# Side-chain replacements in a nanobody against a Ligilactobacillus agilis glycosyltransferase

Target glycosyltransferase sequence, possibly one domain of the protein: MANLLALCPYVAYRNEQLLKDCVLIPYTFMTHLGYDVTVMTAQKEEFTYLDQLPGLKLDIVPTCPLEQWADYLVTYLKDYSKDIDVLFLFGMYGTYYPVVKYFKEHYRGKIILKADANSQWVGELINPSTPPYDYLIKNCDIISCEGSAMQNYLAKKWRRPVELIRNGSLKRDFNL

Starting nanobody sequence: EVQLVESGGGLVQAGGSLRLSCVASGILVSKATLAWYRQPPGNERDWVATIMADKSFYADSVKGRFTVSRDNAKNTLYLQMNSLEPEDTATYYCWDRRNKIWGQGTLVTVSS

A model of the two together, with the target as the first chain:
Amino acid sequence: MANLLALCPYVAYRNEQLLKDCVLIPYTFMTHLGYDVTVMTAQKEEFTYLDQLPGLKLDIVPTCPLEQWADYLVTYLKDYSKDIDVLFLFGMYGTYYPVVKYFKEHYRGKIILKADANSQWVGELINPSTPPYDYLIKNCDIISCEGSAMQNYLAKKWRRPVELIRNGSLKRDFNL
Amino acid sequence: EVQLVESGGGLVQAGGSLRLSCVASGILVSKATLAWYRQPPGNERDWVATIMADKSFYADSVKGRFTVSRDNAKNTLYLQMNSLEPEDTATYYCWDRRNKIWGQGTLVTVSS
Repeated sequence: MANLLALCPYVAYRNEQLLKDCVLIPYTFMTHLGYDVTVMTAQKEEFTYLDQLPGLKLDIVPTCPLEQWADYLVTYLKDYSKDIDVLFLFGMYGTYYPVVKYFKEHYRGKIILKADANSQWVGELINPSTPPYDYLIKNCDIISCEGSAMQNYLAKKWRRPVELIRNGSLKRDFNL
Repeated sequence: EVQLVESGGGLVQAGGSLRLSCVASGILVSKATLAWYRQPPGNERDWVATIMADKSFYADSVKGRFTVSRDNAKNTLYLQMNSLEPEDTATYYCWDRRNKIWGQGTLVTVSS
């Protein structure tokens, strides 16, 4: 059985669509692809529908300050006892740089990074020459976004393929 | 079978220090992910600090003043609290992430 670990973002503000995607997209790996799925999140009170998602493993962690979040995530991976066939990252955040670096050094699995719904805005703010984002863009096996115009824009700007994963899509084959 | 017992709470003046203890049985403190939470009177439980593997993490409100540590020989988790403020008044709880077990709590009252 393949293992998926999803890391939901530490958010200073509530993003309901991203939080739904953090749970529902990994859940489709379990229901349609047979993965053993764990979602790690600091957003405890936002998941009132969990009884409708049987078998989903939710690991609630404290909401630590943003400056500690990267170190917390790396430490979480070091303490994680299972193998990870897919590491699923939600959002394009610089805090993921040391997480991806550690994963690439210690695991053989694939990394999927799903940019948020405002991927053009993220692309404008994310300088691909800046070390944390250059590394993330080059070292995630799959980077995805929600719209085809944004897909084309980001693929050109980031000089790599960007996959289309629409919000609320339940039956999508991932080329892993 | 897993038990966590807190102690060391009490009354202290603002600016003072206290050390809380959480004695564990049924788990090894050296290998566990453990946390301190606190519940101010009439409020919800707030996260204070976590020790996980070789790292410690702190809420903004306590960073620089509180230190979490382990004594593996005594199977005990500590919270050293310095520069205490009245806002630190709460019942403090030890928590084990793996088994989702809470201690009974120890009361800290910081007087102005």

Residues are numbered sequentially along each chain, without an antibody numbering scheme. The target site comprised a strand (D59, I60), a loop (V61 to P65) and a helical face (E67, Q68, D71, Y72, T75, Y76, K78, D79), mixing uncharged surface with acidic side chains.

The starting binder laid M52, K55, F57 and Y58 of its CDR2 loop along that helix. Its framework W47 rested on the target loop, and R97 of CDR3 formed salt bridges with target D59 and D79.

All structures and effects on binding were computational predictions, and none was measured. Each design was compared with its parent sequence, the best one found up to that point.

## Design 1: T33S, S56W, F57L

The predicted effect of T33S, S56W and F57L on binding was strongly negative. In the parent sequence, binder T33 in CDR1 hydrogen-bonded to target D79, S56 grazed target Q68, and F57 lay against target D71, Y72 and T75. The variant could not be placed reliably, so its contacts were unknown. Losing the flat ring at 57 or adding a bulky tryptophan beside it may have spoiled the fit.

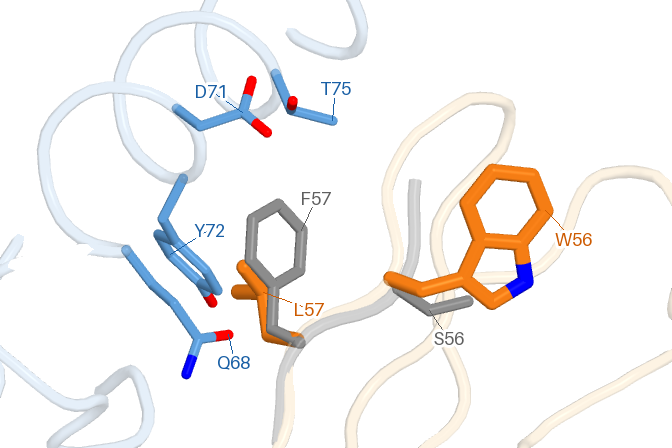
F57L and S56W are overlaid on the parent pose near target Q68, D71, Y72 and T75, with old side chains gray, new ones orange and target residues blue. In every panel, a dashed line is a polar contact in that particular model; the text follows the consensus of the predictions, so the two can differ.

## Design 2: F57M, Y58L

The F57M, Y58L variant showed greatly reduced predicted binding and had no dependable pose. Two neighboring CDR2 rings were removed, one of which had covered target Y72. Binder Y58 had reached target Q68 through a backbone hydrogen bond, which leucine could in principle keep, so altered side-chain shape was a plausible cause.

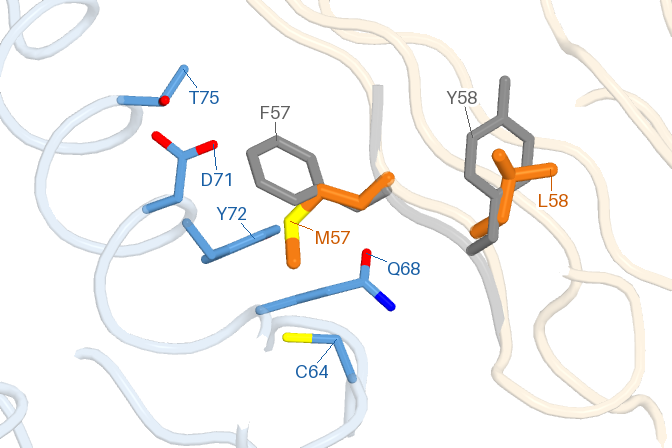
F57M and Y58L are overlaid on the parent pose beside target C64, Q68, D71, Y72 and T75.

## Design 3: T50V, Y58R

T50V with Y58R was flagged as probably far looser than the parent sequence. Binder T50 in CDR2 had only brushed target P62, and valine exchanged its hydroxyl for a methyl group. Arginine replaced the ring at 58 with a flexible, charged chain. No convincing complex emerged, and either replacement could have been responsible.

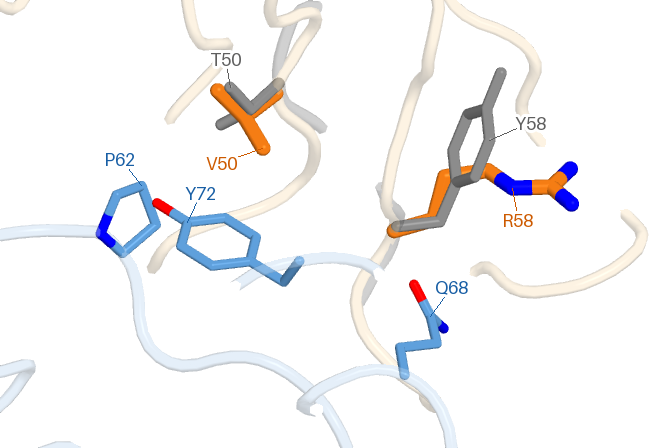
Y58R and T50V are shown with target P62, Q68 and Y72.

## Design 4: F57Y, Y58E, R97K

The F57Y, Y58E, R97K variant was predicted to bind much worse, and its placement was uncertain. Tyrosine preserved the ring at binder position 57, and lysine preserved the charge at 97. Glutamate at 58 was the sharpest chemical change and may have been unwelcome near an acidic helix, although its effect was not isolated.

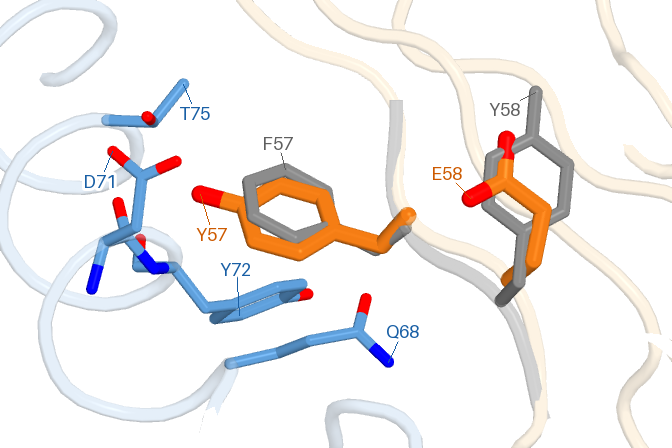
F57Y and Y58E are overlaid on the parent pose with target Q68, D71, Y72 and T75.

## Design 5: M52L, A53L, S56T

The computed effect of M52L, A53L and S56T on binding was positive, and this design became the parent sequence. Binder L52 kept methionine's contacts with target Y72, T75, Y76 and D79, while T56 still only grazed target Q68. Where A53 had scarcely reached target T75 and D79, L53 settled against both and against K78.

Elsewhere, binder R98 gained a salt bridge to target D79, and T33 lost its hydrogen bond to that residue. Binder K55 and F57 lost packing against target D71 and T75, respectively. Fuller coverage of the helix by L53 may have outweighed these losses, but the gain belonged to the three replacements together.

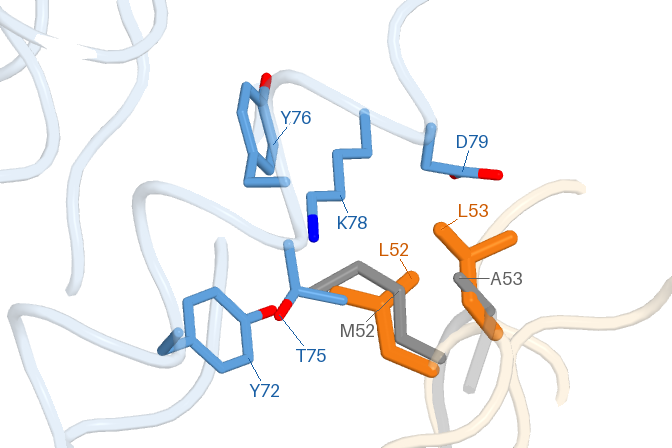
M52L and A53L are shown against target Y72, T75, Y76, K78 and D79.

## Design 6: L53G, K55I

The L53G, K55I variant showed sharply reduced binding in the prediction, with no reliable pose. Glycine removed the side chain that had covered target T75, K78 and D79. Isoleucine could not reproduce the salt bridge from binder K55 to target D71. Either loss could have loosened the hold of CDR2 on the helix.

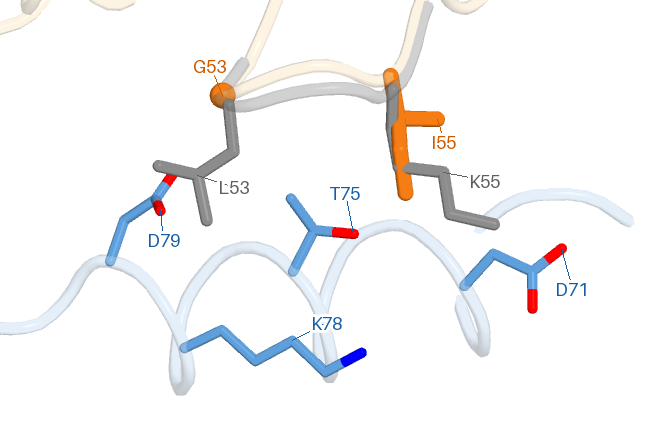
L53G and K55I are shown with target D71, T75, K78 and D79.

## Design 7: L53I, F57I, R97N

The combination of L53I, F57I and R97N was flagged as probably much looser than the parent sequence. Its new contacts could not be established. Neutral asparagine gave up the charge that had paired binder R97 with target D59. The two isoleucines, which branch close to the backbone, may also have fitted the helix less well than leucine and phenylalanine.

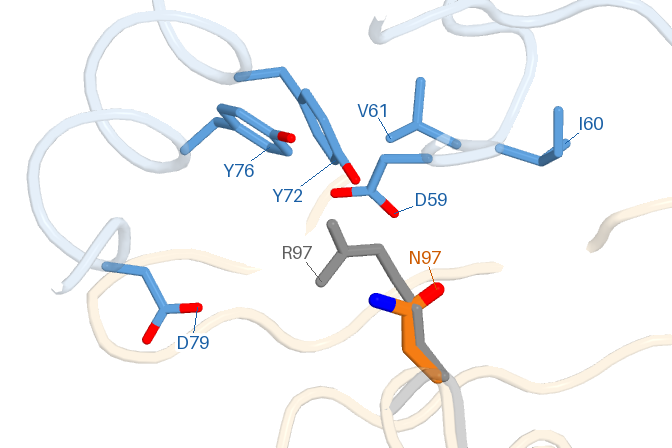
R97N is overlaid on the parent pose among target D59, I60, V61, Y72, Y76 and D79.

## Design 8: K55R, R97F, R98H

The K55R, R97F, R98H variant was expected to bind far worse and lacked a trustworthy pose. In the parent sequence, binder K55, R97 and R98 formed salt bridges with target D71, D59 and D79, respectively. Arginine retained the first charge, but phenylalanine is neutral and histidine mostly so. CDR3 probably no longer complemented the target's aspartates.

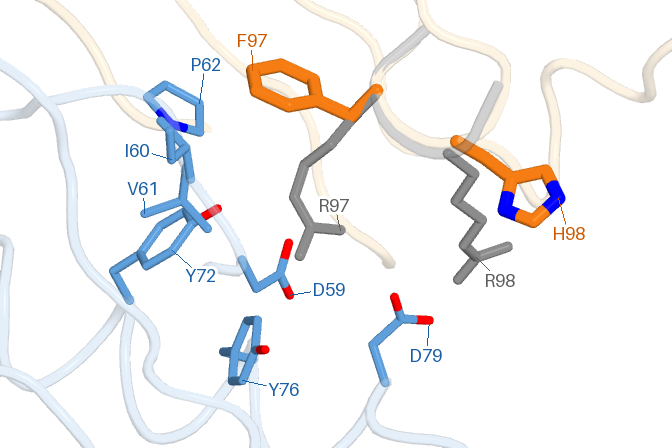
R97F and R98H are shown near target D59, P62, Y72, Y76 and D79.

## Design 9: L53R, T56S

The modelled effect of L53R and T56S on binding was negative. Binder R53 still lay against target T75, K78 and D79 and added a hydrogen bond to the K78 backbone, while S56 remained at the edge of target Q68. However, binder R98 lost its salt bridge to target D79. The new arginine may have competed for that acid, illustrating how a local gain can carry a cost elsewhere.

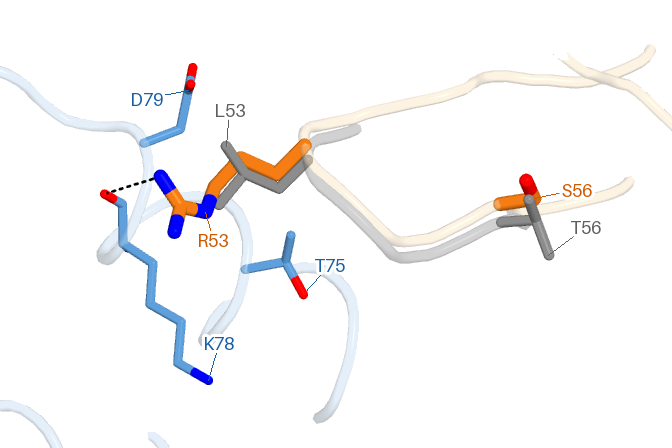
L53R and T56S are shown with target T75, K78 and D79.

## Design 10: T56S, R97K

The T56S, R97K variant showed improved predicted binding, and both replacements entered the parent sequence. Binder K97 kept the salt bridge to target D59, and the restored S56 brushed target Q68 as threonine had, so the contacts did not explain the gain. Each replacement had appeared in a poorer design, suggesting that its companions there, or the different background, had caused the decline.

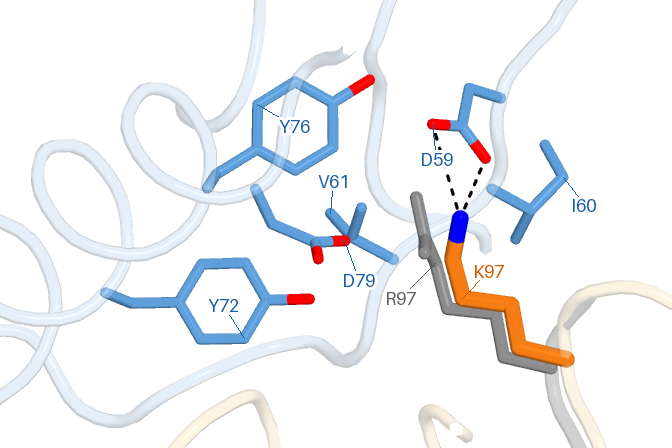
R97K is shown among target D59, I60, V61, Y72, Y76 and D79.

## Design 11: T50L, L53V, Y58I

T50L, L53V and Y58I together were flagged as probably far looser than the parent sequence, and gave no credible complex. Leucine added bulk near target P62, valine shortened the reach toward target T75, K78 and D79, and isoleucine removed the ring at binder position 58. Any of these changes in shape might have disturbed CDR2.

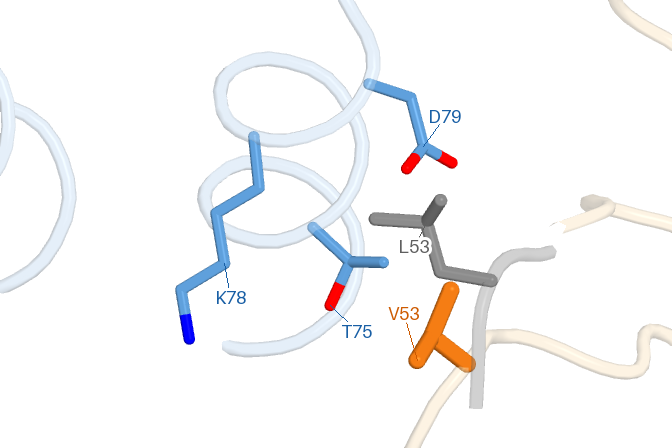
L53V is shown beside target T75, K78 and D79.

## Design 12: L52N, L53K

The L52N, L53K variant was computed to bind much worse, and its position on the target was unresolved. The two leucines had jointly covered target Y72, T75, K78 and D79. Polar replacements probably suited that packing role poorly, and lysine may also have been repelled by target K78.

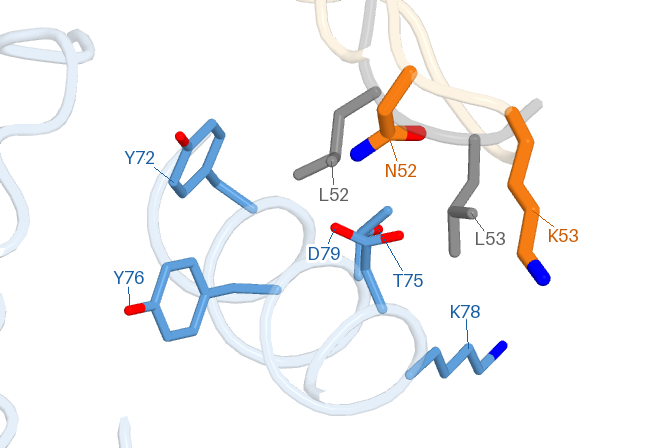
L52N and L53K are overlaid on the parent pose against target Y72, T75, Y76, K78 and D79.

## Design 13: A59P

The predicted effect of A59P on binding was positive, and it was carried into the parent sequence. This CDR2 position made only glancing contact with target P65 before and after, so no new contact accounted for the result. Proline restricts backbone motion and may have steadied a conformation suited to the target.

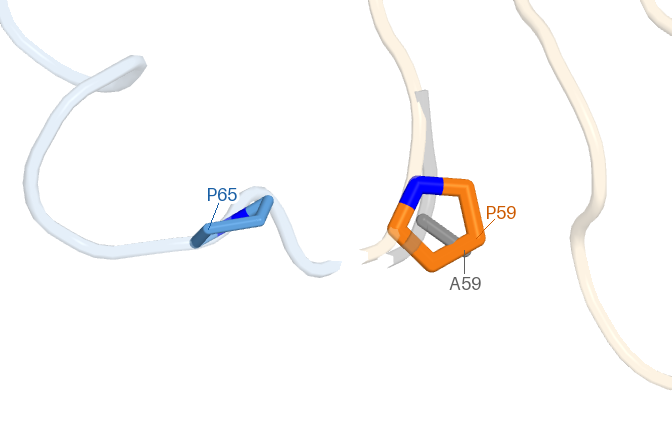
A59P is shown next to target P65.

## Design 14: Y58F

The Y58F variant showed essentially unchanged predicted binding and was not retained. Binder F58 preserved the backbone hydrogen bond to target Q68, and the tyrosine hydroxyl appeared dispensable. The ring may have mattered more, since designs with leucine, arginine, glutamate or isoleucine here all fared badly, though each carried other replacements.

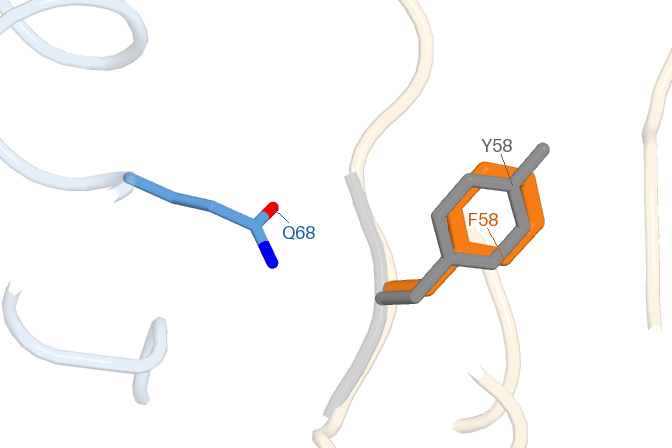
Y58F is shown beside target Q68.

## Design 15: A32S

A32S was flagged as probably indistinguishable from the parent sequence, which was kept. Neither alanine nor serine at this CDR1 position made steady contact with the target, consistent with a small change outside the interface.

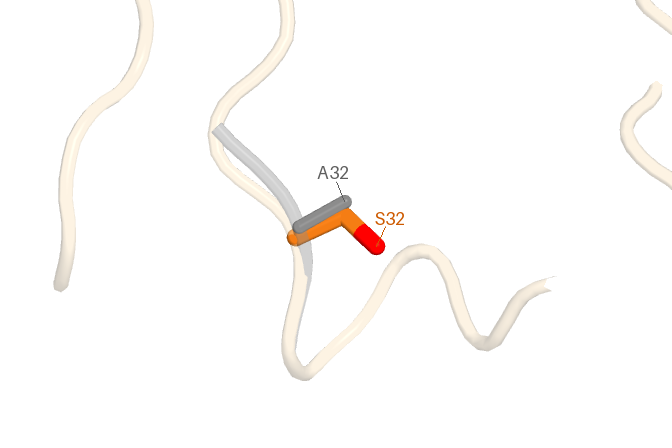
A32S is shown with no target residue close enough to be drawn.

## What the predictions favored

Design 13 was the best overall: EVQLVESGGGLVQAGGSLRLSCVASGILVSKATLAWYRQPPGNERDWVATILLDKSFYPDSVKGRFTVSRDNAKNTLYLQMNSLEPEDTATYYCWDKRNKIWGQGTLVTVSS

It carried M52L, A53L, A59P and R97K, with position 56 back at serine. Its interface was confidently modelled, and its predicted binding was far better than that of the starting nanobody.

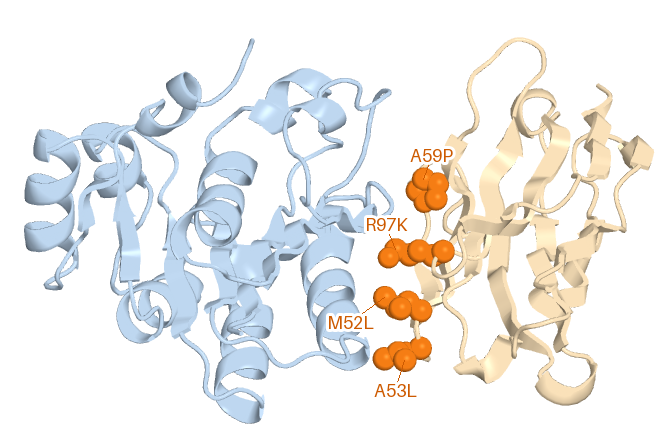
The final complex is shown with the target pale blue, the binder pale orange and the side chains that differ from the start as orange spheres.

The predictions favored a nonpolar CDR2 patch on the target helix around Y72 and T75, with leucines at binder positions 52 and 53 and phenylalanine at 57. An aromatic residue at 58 and proline at 59 accompanied it. Around that patch they favored positive charges, with binder K55, K97 and R98 meeting target D71, D59 and D79.

In the binder framework, W47 covered target P62 to C64, K63 paired with target E67, and D60 touched target P65 while lying near the like charge of E67. None of these three was varied.

Designs fared worse when they made binder positions 52 or 53 polar, shrank L53, removed the rings at 57 or 58, or neutralized the charges facing the aspartates. Those changes always came in combinations, so the predictions argued for avoiding them without establishing the cost of any one alone.